Stepwise mutation of a minibinder against a bacterial HTH asnC-type protein

The target was a bacterial HTH asnC-type domain-containing protein.

Target sequence: MGLLVKLDALDVRILETLQNNGKLSNVDLAKIVGLSPSPCLARVKALEGQGLISRYVALLDPEVLGRLMSVFIQVRLERQAVEQLGVFENAVAGFPEVMECYLMTGEADYMLRVIVPNLGALQQFIERLSRIEGVANIRSSFALKQVKYNTAYPVRDITKWNSK

Starting binder sequence: MEYERYRFGGMEIDWWKNPETNTSRIEVTIYIGNLEITFDLMIDDDDEEDRELLREFLEMLYNVYEKLEEEYREEERRR

Here is the predicted structure of the unmutated complex.
């Protein structure tokens, strides 16, 4: 079983290029990937229409936003019943401080990445998290260093993995 | 590696000191009824900013404990 959508080498180059600079003009994108502008635009529109390109966003420089603390939080619920999972997930969806939340295999039920500007904000966040019905255990650790953060999927490598 | 444990109210502080690197790992656990909250911090024992962060962190966690413990006791009185 291969990809859900068939991609040729030009589609892969388009995706690699756009994931690193989504603000490129179509003319510049076409030049980079070796197409004239009309067929390049057609391919981009097809990738958007298929849902492979889901949206375009700006990435902000967190240093310009100030000193933010990254905290990784593991949460264990008292019970893993469907209703309890839903209560936790609905509450977390409303927390703007939560950048990521994953339902995990293993000892903890959820892993969160949380961004706060200071310890006072962290205090308020922990209090809110603790008040969610069903929460039994919260374990938090500071991220000391962001060693890597990459938003670009390695599309060329992924197509190779699926062809084997 | 040197280890000590301190207890203060509902807070339990586990402190591992590495004398070779002069760094410490501190784990603070607070208990409120059946709820357990644990937080980890690593500090450079020689860094004044790290020591100040530790003091502020312990104060913050004590404030969390005091507030949640009072709310827990209030709910127990209403039963």
């Amino acid at each position: 079983m291969g990809l859900l959508v068939k991609l040729d080498a030009l589609d892969v180059r388009i995706l690699e290029t756009l994931q690193n600079n989504g603000k490129l003009s179509n003319v510049d994108l076409a030049k980079i990937v070796g197409l004239s502008p009309s067929p390049c635009l057609a391919r981009v529109k097809a990738l958007e229409g298929q849902g492979l390109i889901s949206r375009y966003v700006a990435l902000l420089d967190p240093e310009v936003l100030g000193r933010l603390m990254s905290v990784f939080i593991q949460v264990r619920l008292e019970r893993q019943a469907v209703e309890q999972l839903g209560v936790f997930e609905n509450a977390v969806a409303g927390f703007p401080e939560v950048m990521e939340c994953y339902l995990m295999t293993g000892e903890a039920d959820y892993m969160l990445r949380v961004i706060v500007p200071n310890l006072g904000a962290l205090q308020q966040f922990i209090e809110r998290l603790s008040r969610i019905e069903g929460v039994a255990n919260i374990r938090s650790s500071f991220a000391l260093k962001q060693v890597k953060y990459n938003t670009a999927y390695p599309v060329r490598d992924i197509t190779k993995w699926n062809s084997k | 590696m040197e280890y000590e444990r301190y207890r203060f109210g509902g807070m339990e502080i586990d402190w591992w000191k590495n004398p070779e690197t002069n760094t410490s790992r501190i784990e603070v656990t607070i208990y409120i009824g059946n709820l357990e909250i644990t937080f980890d911090l690593m500090i450079d024992d020689d860094d004044e900013e790290d020591r100040e962060l530790l003091r502020e962190f312990l104060e913050m966690l004590y404030n969390v404990y005091e507030k949640l413990e009072e709310e827990y006791r209030e709910e127990e009185r209403r039963r």

All structures and binding outcomes here were computed, and none was measured experimentally.

Step 1. With p.Ile37Pro in the starting binder, predicted affinity fell sharply. Ile37, in the binder's fourth strand, had rested against target Ile126 and Ile138, while its neighbors hydrogen-bonded to a target strand through their backbones. The proline variant could not be placed with confidence. Proline lacks an amide hydrogen and restricts the backbone, so it probably disrupted this strand pairing.

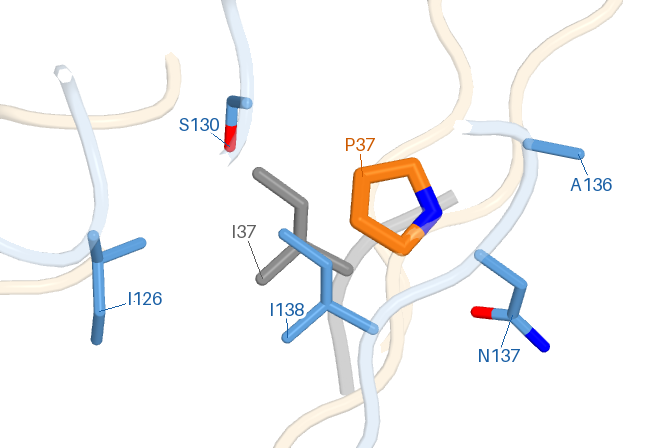
Binder p.Ile37Pro near target Ile126 and Ile138, with the old side chain gray, the new one orange and target residues blue. The close-ups each come from a single predicted structure, whose polar contacts are dashed; the description keeps to bonds found in a majority of the models.

Step 2. The mutation p.Lys67Asn was computed to be favorable. Lys67, on the binder's helix, had formed a salt bridge with target Glu127 but also lay near the positive target Arg131. Asn67 hydrogen-bonded to Glu127, and binder Leu68 gained contact with target Ser130 and Arg131. A neutral amide plausibly relieved the repulsion while keeping a polar link. This became the best design so far, the basis for further mutation.

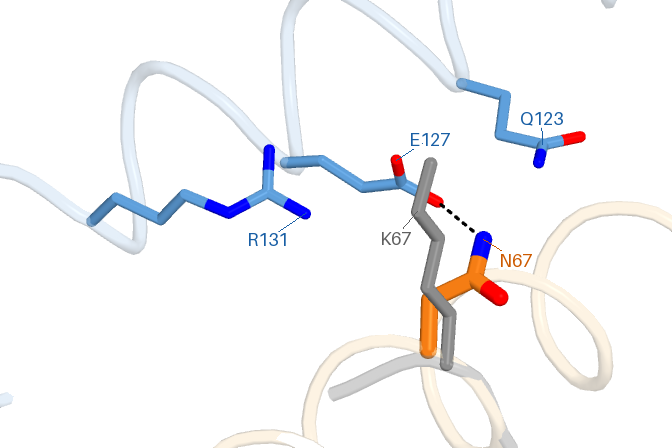
Binder p.Lys67Asn with target Gln123, Glu127 and Arg131.

Step 3. Predicted affinity dropped steeply with p.Met60Arg. From the binder's helix, Met60 had nestled against Leu119, Leu122 and Gln123 of a target helix. Arg60 reached only Leu119 and Gly120, and binder Phe39 and Leu68 also lost contacts. A charged side chain was probably a poor match for this largely hydrophobic patch, and Met60 stayed.

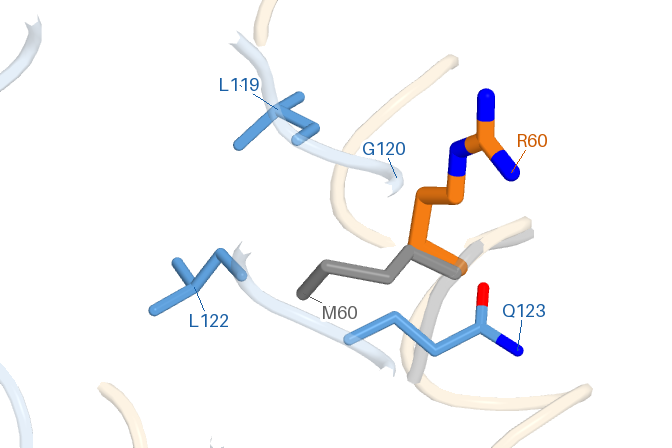
Binder p.Met60Arg with target Leu119, Gly120, Leu122 and Gln123.

Step 4. The pair p.Leu41Ala/p.Glu71Gln was computed to be strongly unfavorable. In the binder's strand, Ala41 lost the contact Leu41 had made with target Phe142. On its helix, Gln71 still touched target Arg131 but could not preserve the salt bridge. Binder Phe39 also lost target Leu122 and Phe142. The hydrophobic and electrostatic losses could not be separated, and neither mutation was kept.

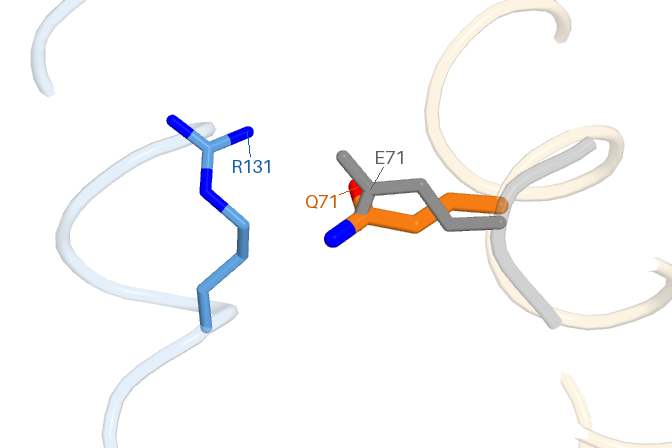
Binder p.Glu71Gln with target Arg131.

Step 5. After p.Ile32Val, predicted affinity was essentially unchanged. Neither residue at this position in the binder's third strand engaged the target consistently. Binder Phe39 lost target Phe142 and binder Leu68 lost target Arg131, without evident cost. Ile32 was retained.

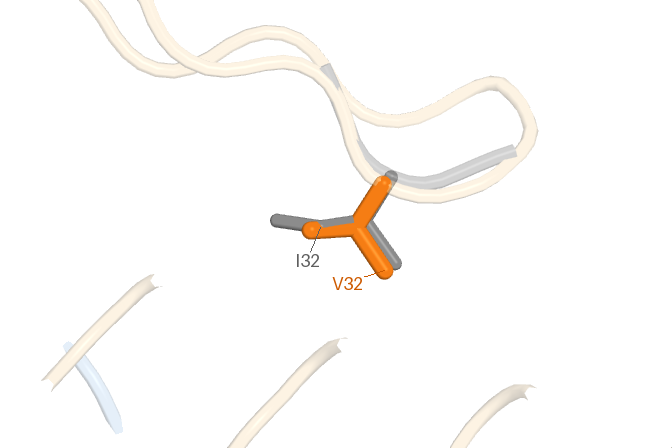
Binder p.Ile32Val, with no target residue near enough to draw.

Step 6. Introducing p.Phe39Tyr caused a large fall in predicted affinity. Phe39, in the binder's pairing strand, had lain against target Leu122, Ser140 and Phe142, and Tyr39 kept all but Phe142. That contact had vanished harmlessly in step 5, so the cost more likely came from putting a hydroxyl in nonpolar surroundings. Phe39 remained.

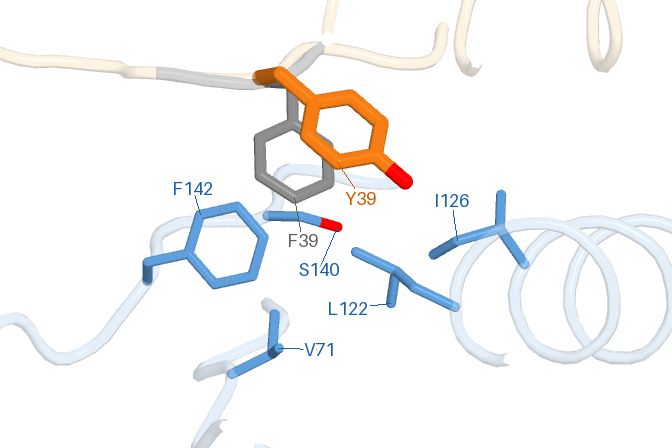
Binder p.Phe39Tyr with target Leu122, Ile126, Ser140 and Phe142.

Step 7. Together, p.Leu41Val/p.Leu68Phe were computed to be highly unfavorable. Binder Val41, like alanine earlier, failed to hold target Phe142. On the binder's helix, Phe68 added target Glu127 to the leucine's contacts with Ser130 and Arg131, while binder Asn67 no longer rested against Glu127. Shortening residue 41 may have hurt again, but so may the bulkier ring at 68. Both leucines stayed.

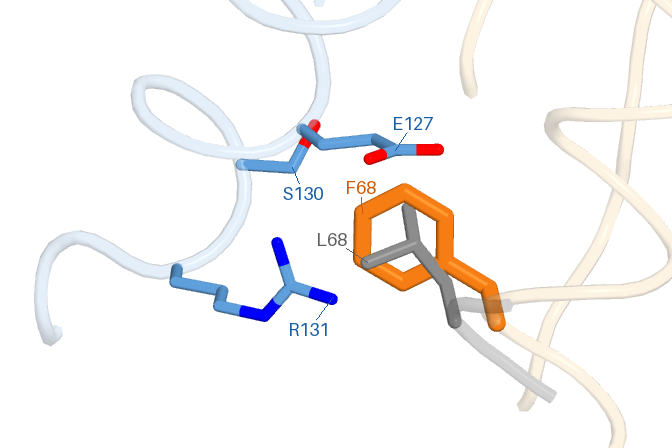
Binder p.Leu68Phe with target Glu127, Ser130 and Arg131.

Step 8. Predicted affinity fell far with p.Leu35Ala. Near the start of the binder's pairing strand, Leu35 had covered target Val135 and Ala136. Alanine only grazed them, and binder Leu68 lost target Ser130. A methyl group seemed too small to fill this hydrophobic spot, and the mutation was dropped.

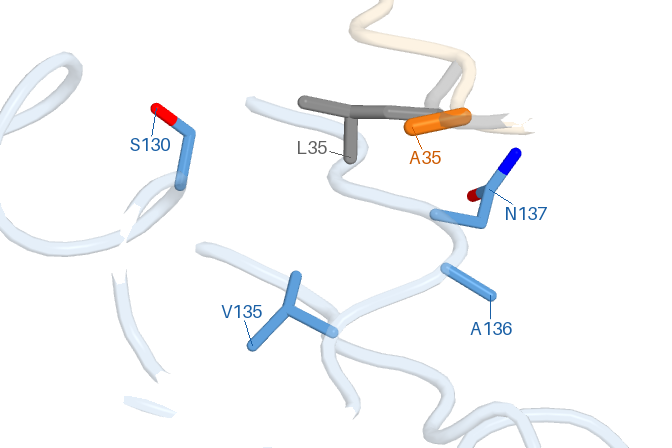
Binder p.Leu35Ala with target Ser130, Val135 and Ala136.

Step 9. The combination p.Leu35Phe/p.Asp40Thr also lowered predicted affinity greatly, and no reliable binding arrangement emerged. Binder Asp40 had made a salt bridge to target Arg139, a backbone hydrogen bond to Ser140 and a hydrogen bond to Ser141. Threonine removed the charge, while phenylalanine may have crowded the space Leu35 had occupied beside target Val135 and Ala136. Either could have been responsible, and neither was adopted.

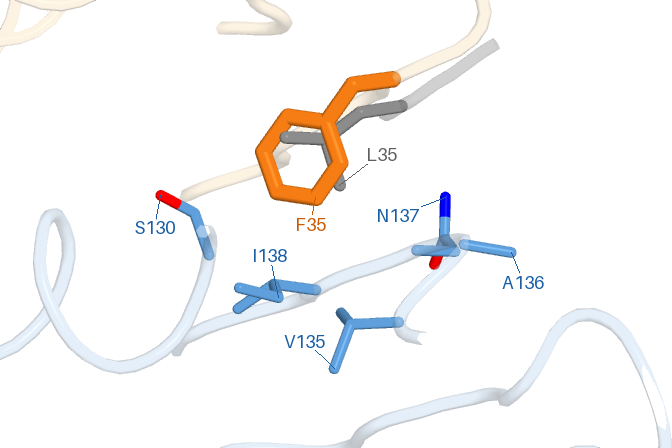
Binder p.Leu35Phe with target Val135, Ala136 and Ile138.

Step 10. On its own, p.Glu71Ala was computed to be unfavorable. Binder Glu71 had leaned against target Arg131 and paired with its charge, whereas alanine made no lasting contact. Together with the glutamine in step 4, this suggested that an acid was useful here. Glu71 was kept.

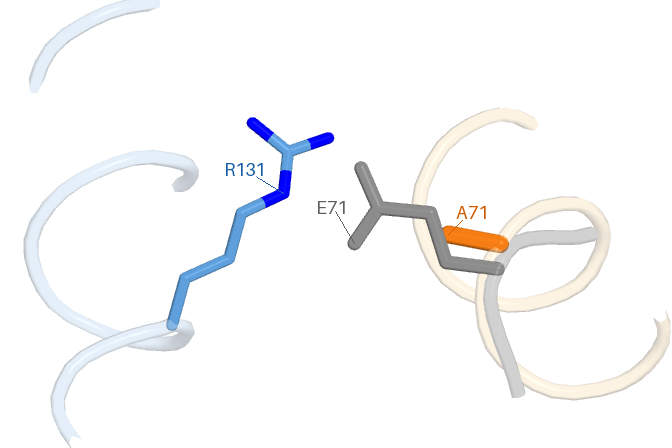
Binder p.Glu71Ala with target Arg131.

Step 11. Predicted affinity held about level with p.Thr38Asp. Binder Asp38 preserved the threonine's backbone bonds to target Ile138 and Ser140, adding a hydrogen bond to Asn137 and a salt bridge to Arg139. However, binder Glu27 lost its own bridge to Arg139, and binder Ile37 lost target Ile138. The gains and losses may have cancelled, and Thr38 stayed.

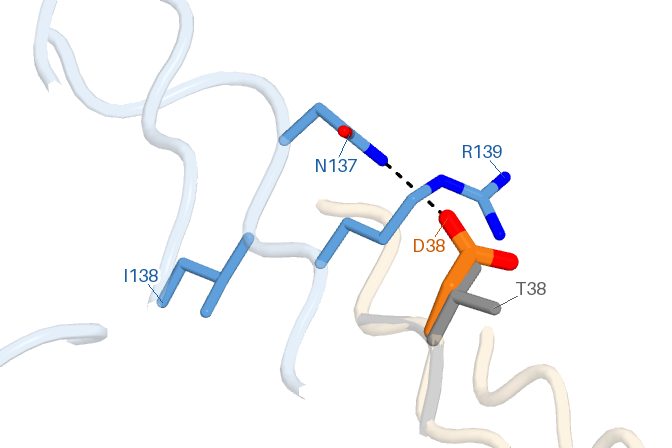
Binder p.Thr38Asp with target Asn137, Ile138 and Arg139.

Step 12. With p.Leu53Phe/p.Val64Ile, both on the binder's helix, predicted affinity rose. Leu53 had only brushed target Leu119, but Phe53 settled against Met69, Leu119 and Phe142. Ile64 kept the valine's contacts with target Gln123 and Glu127 and also reached Ile126. The larger side chains probably filled hydrophobic space more completely, although their separate contributions were unknown. Both were carried into the new best design so far.

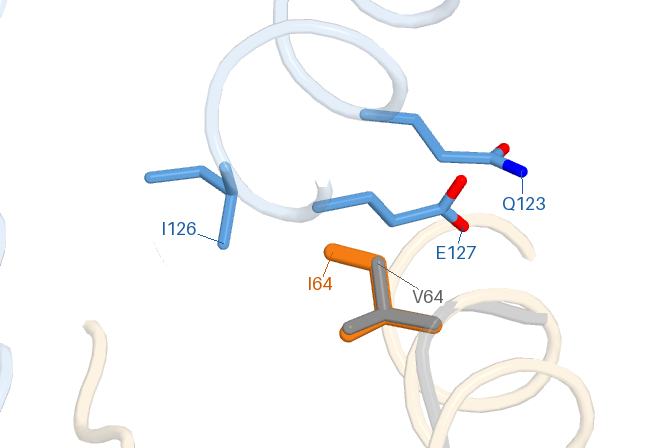
Binder p.Val64Ile with target Gln123, Ile126 and Glu127.

Step 13. The charge reversal p.Glu36Lys was computed to be roughly neutral. Binder Lys36 maintained the glutamate's backbone hydrogen bonds to target Ala136 and Ile138, and its side chain lay against Asn137. This strand position appeared to contribute mainly through its backbone. The mutation was not carried forward.

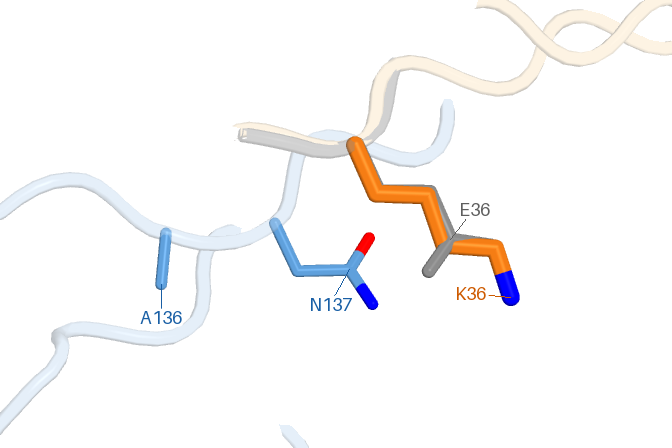
Binder p.Glu36Lys with target Ala136 and Asn137.

Step 14. Predicted affinity rose with p.Val28Ala, in the binder's third strand. Neither valine nor alanine had a persistent target contact. Elsewhere, binder Arg25 no longer sat near the like-charged target Arg139, and binder Phe39 lost target Leu122. A shift within the binder was possible, but the contacts did not clearly explain the gain. This became the best design so far.

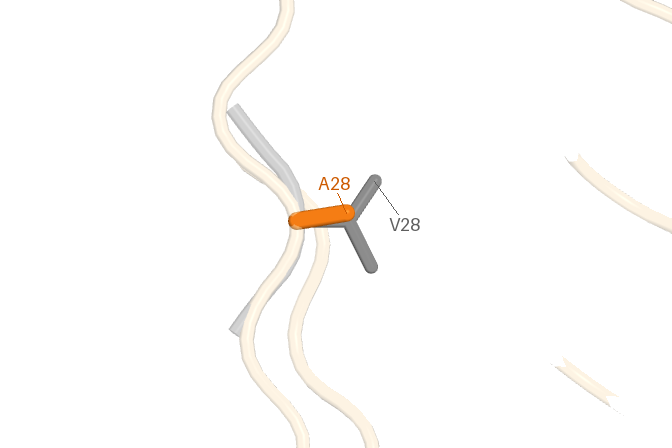
Binder p.Val28Ala, with no target residue within drawing range.

Step 15. Repeated on this new background, p.Glu36Lys again left predicted affinity about the same. Binder Glu36 now hydrogen-bonded to target Asn137, and lysine traded that bond for simple contact. The backbone bonds to target Ala136 and Ile138 survived, which probably explained the tolerance. Glu36 remained.

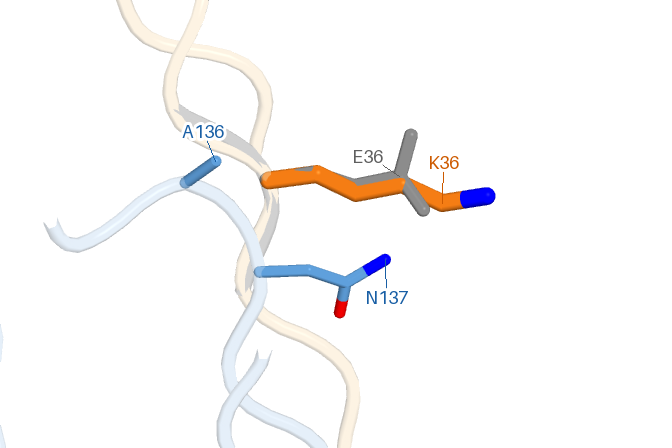
Binder p.Glu36Lys beside target Ala136 and Asn137.

Step 16. No appreciable change in predicted affinity followed p.Asn34Val. In a binder loop, Asn34 had skimmed target Ala136, and valine made only glancing contact with Ala136 and Glu78. The position seemed too peripheral for this swap to matter, so Asn34 was left in place.

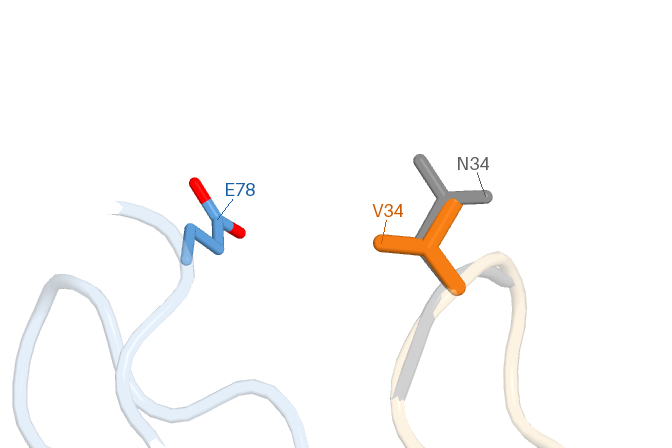
Binder p.Asn34Val with target Glu78.

Step 17. The pair p.Met42Ala/p.Ile64Asn was computed to be unfavorable. Binder strand residue 42 scarcely reached target Leu144 as either methionine or alanine. On the binder's helix, Asn64 kept target Gln123 but lost the isoleucine's contact with Ile126. Losing that hydrophobic contact was the likelier cause, though it was not isolated. Neither mutation was kept.

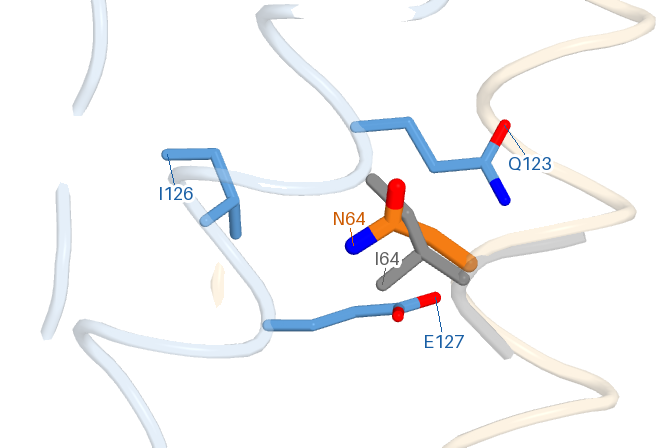
Binder p.Ile64Asn with target Gln123, Ile126 and Glu127.

The best design overall came from step 14 and carried p.Val28Ala/p.Leu53Phe/p.Val64Ile/p.Lys67Asn. Its predicted affinity was far above that of the start, and its interface was modelled with confidence.

Final binder sequence: MEYERYRFGGMEIDWWKNPETNTSRIEATIYIGNLEITFDLMIDDDDEEDREFLREFLEMLYNIYENLEEEYREEERRR

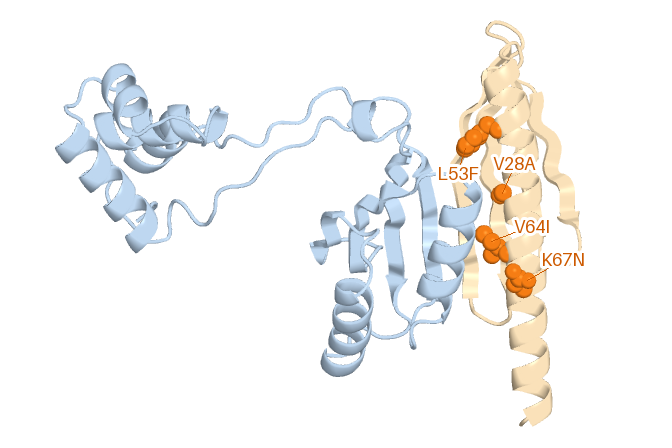
The final complex, with the target pale blue, the binder pale orange and side chains differing from the start as orange spheres.

Against this target, the predictions favored a binder strand that paired through the backbones of residues 36, 38 and 40 with target Ala136, Ile138 and Ser140. Hydrophobic side chains ran along that strand: Leu35 against target Val135 and Ala136, Ile37 against Ile126 and Ile138, and Phe39 and Leu41 against Phe142. The binder's helix extended this surface, with Phe53 and Phe57 at target Phe142, Met60 at Leu119 and Leu122, and Ile64 at Ile126.

Among polar residues, the favored design placed binder Glu27 and Asp40 at target Arg139, Glu71 at Arg131, and a neutral Asn67 in place of lysine at Glu127. Alanine was preferred to valine at binder position 28 for unclear reasons, while positions 32, 34, 36 and 38 tolerated the swaps tried. The predictions argued against proline at 37, tyrosine at 39, arginine at 60 and alanine at 35 or 71. With less certainty, because these mutations came only in pairs, they also disfavored a shorter side chain at 41, phenylalanine at 35 or 68, loss of the acid at 40 and a polar residue at 64.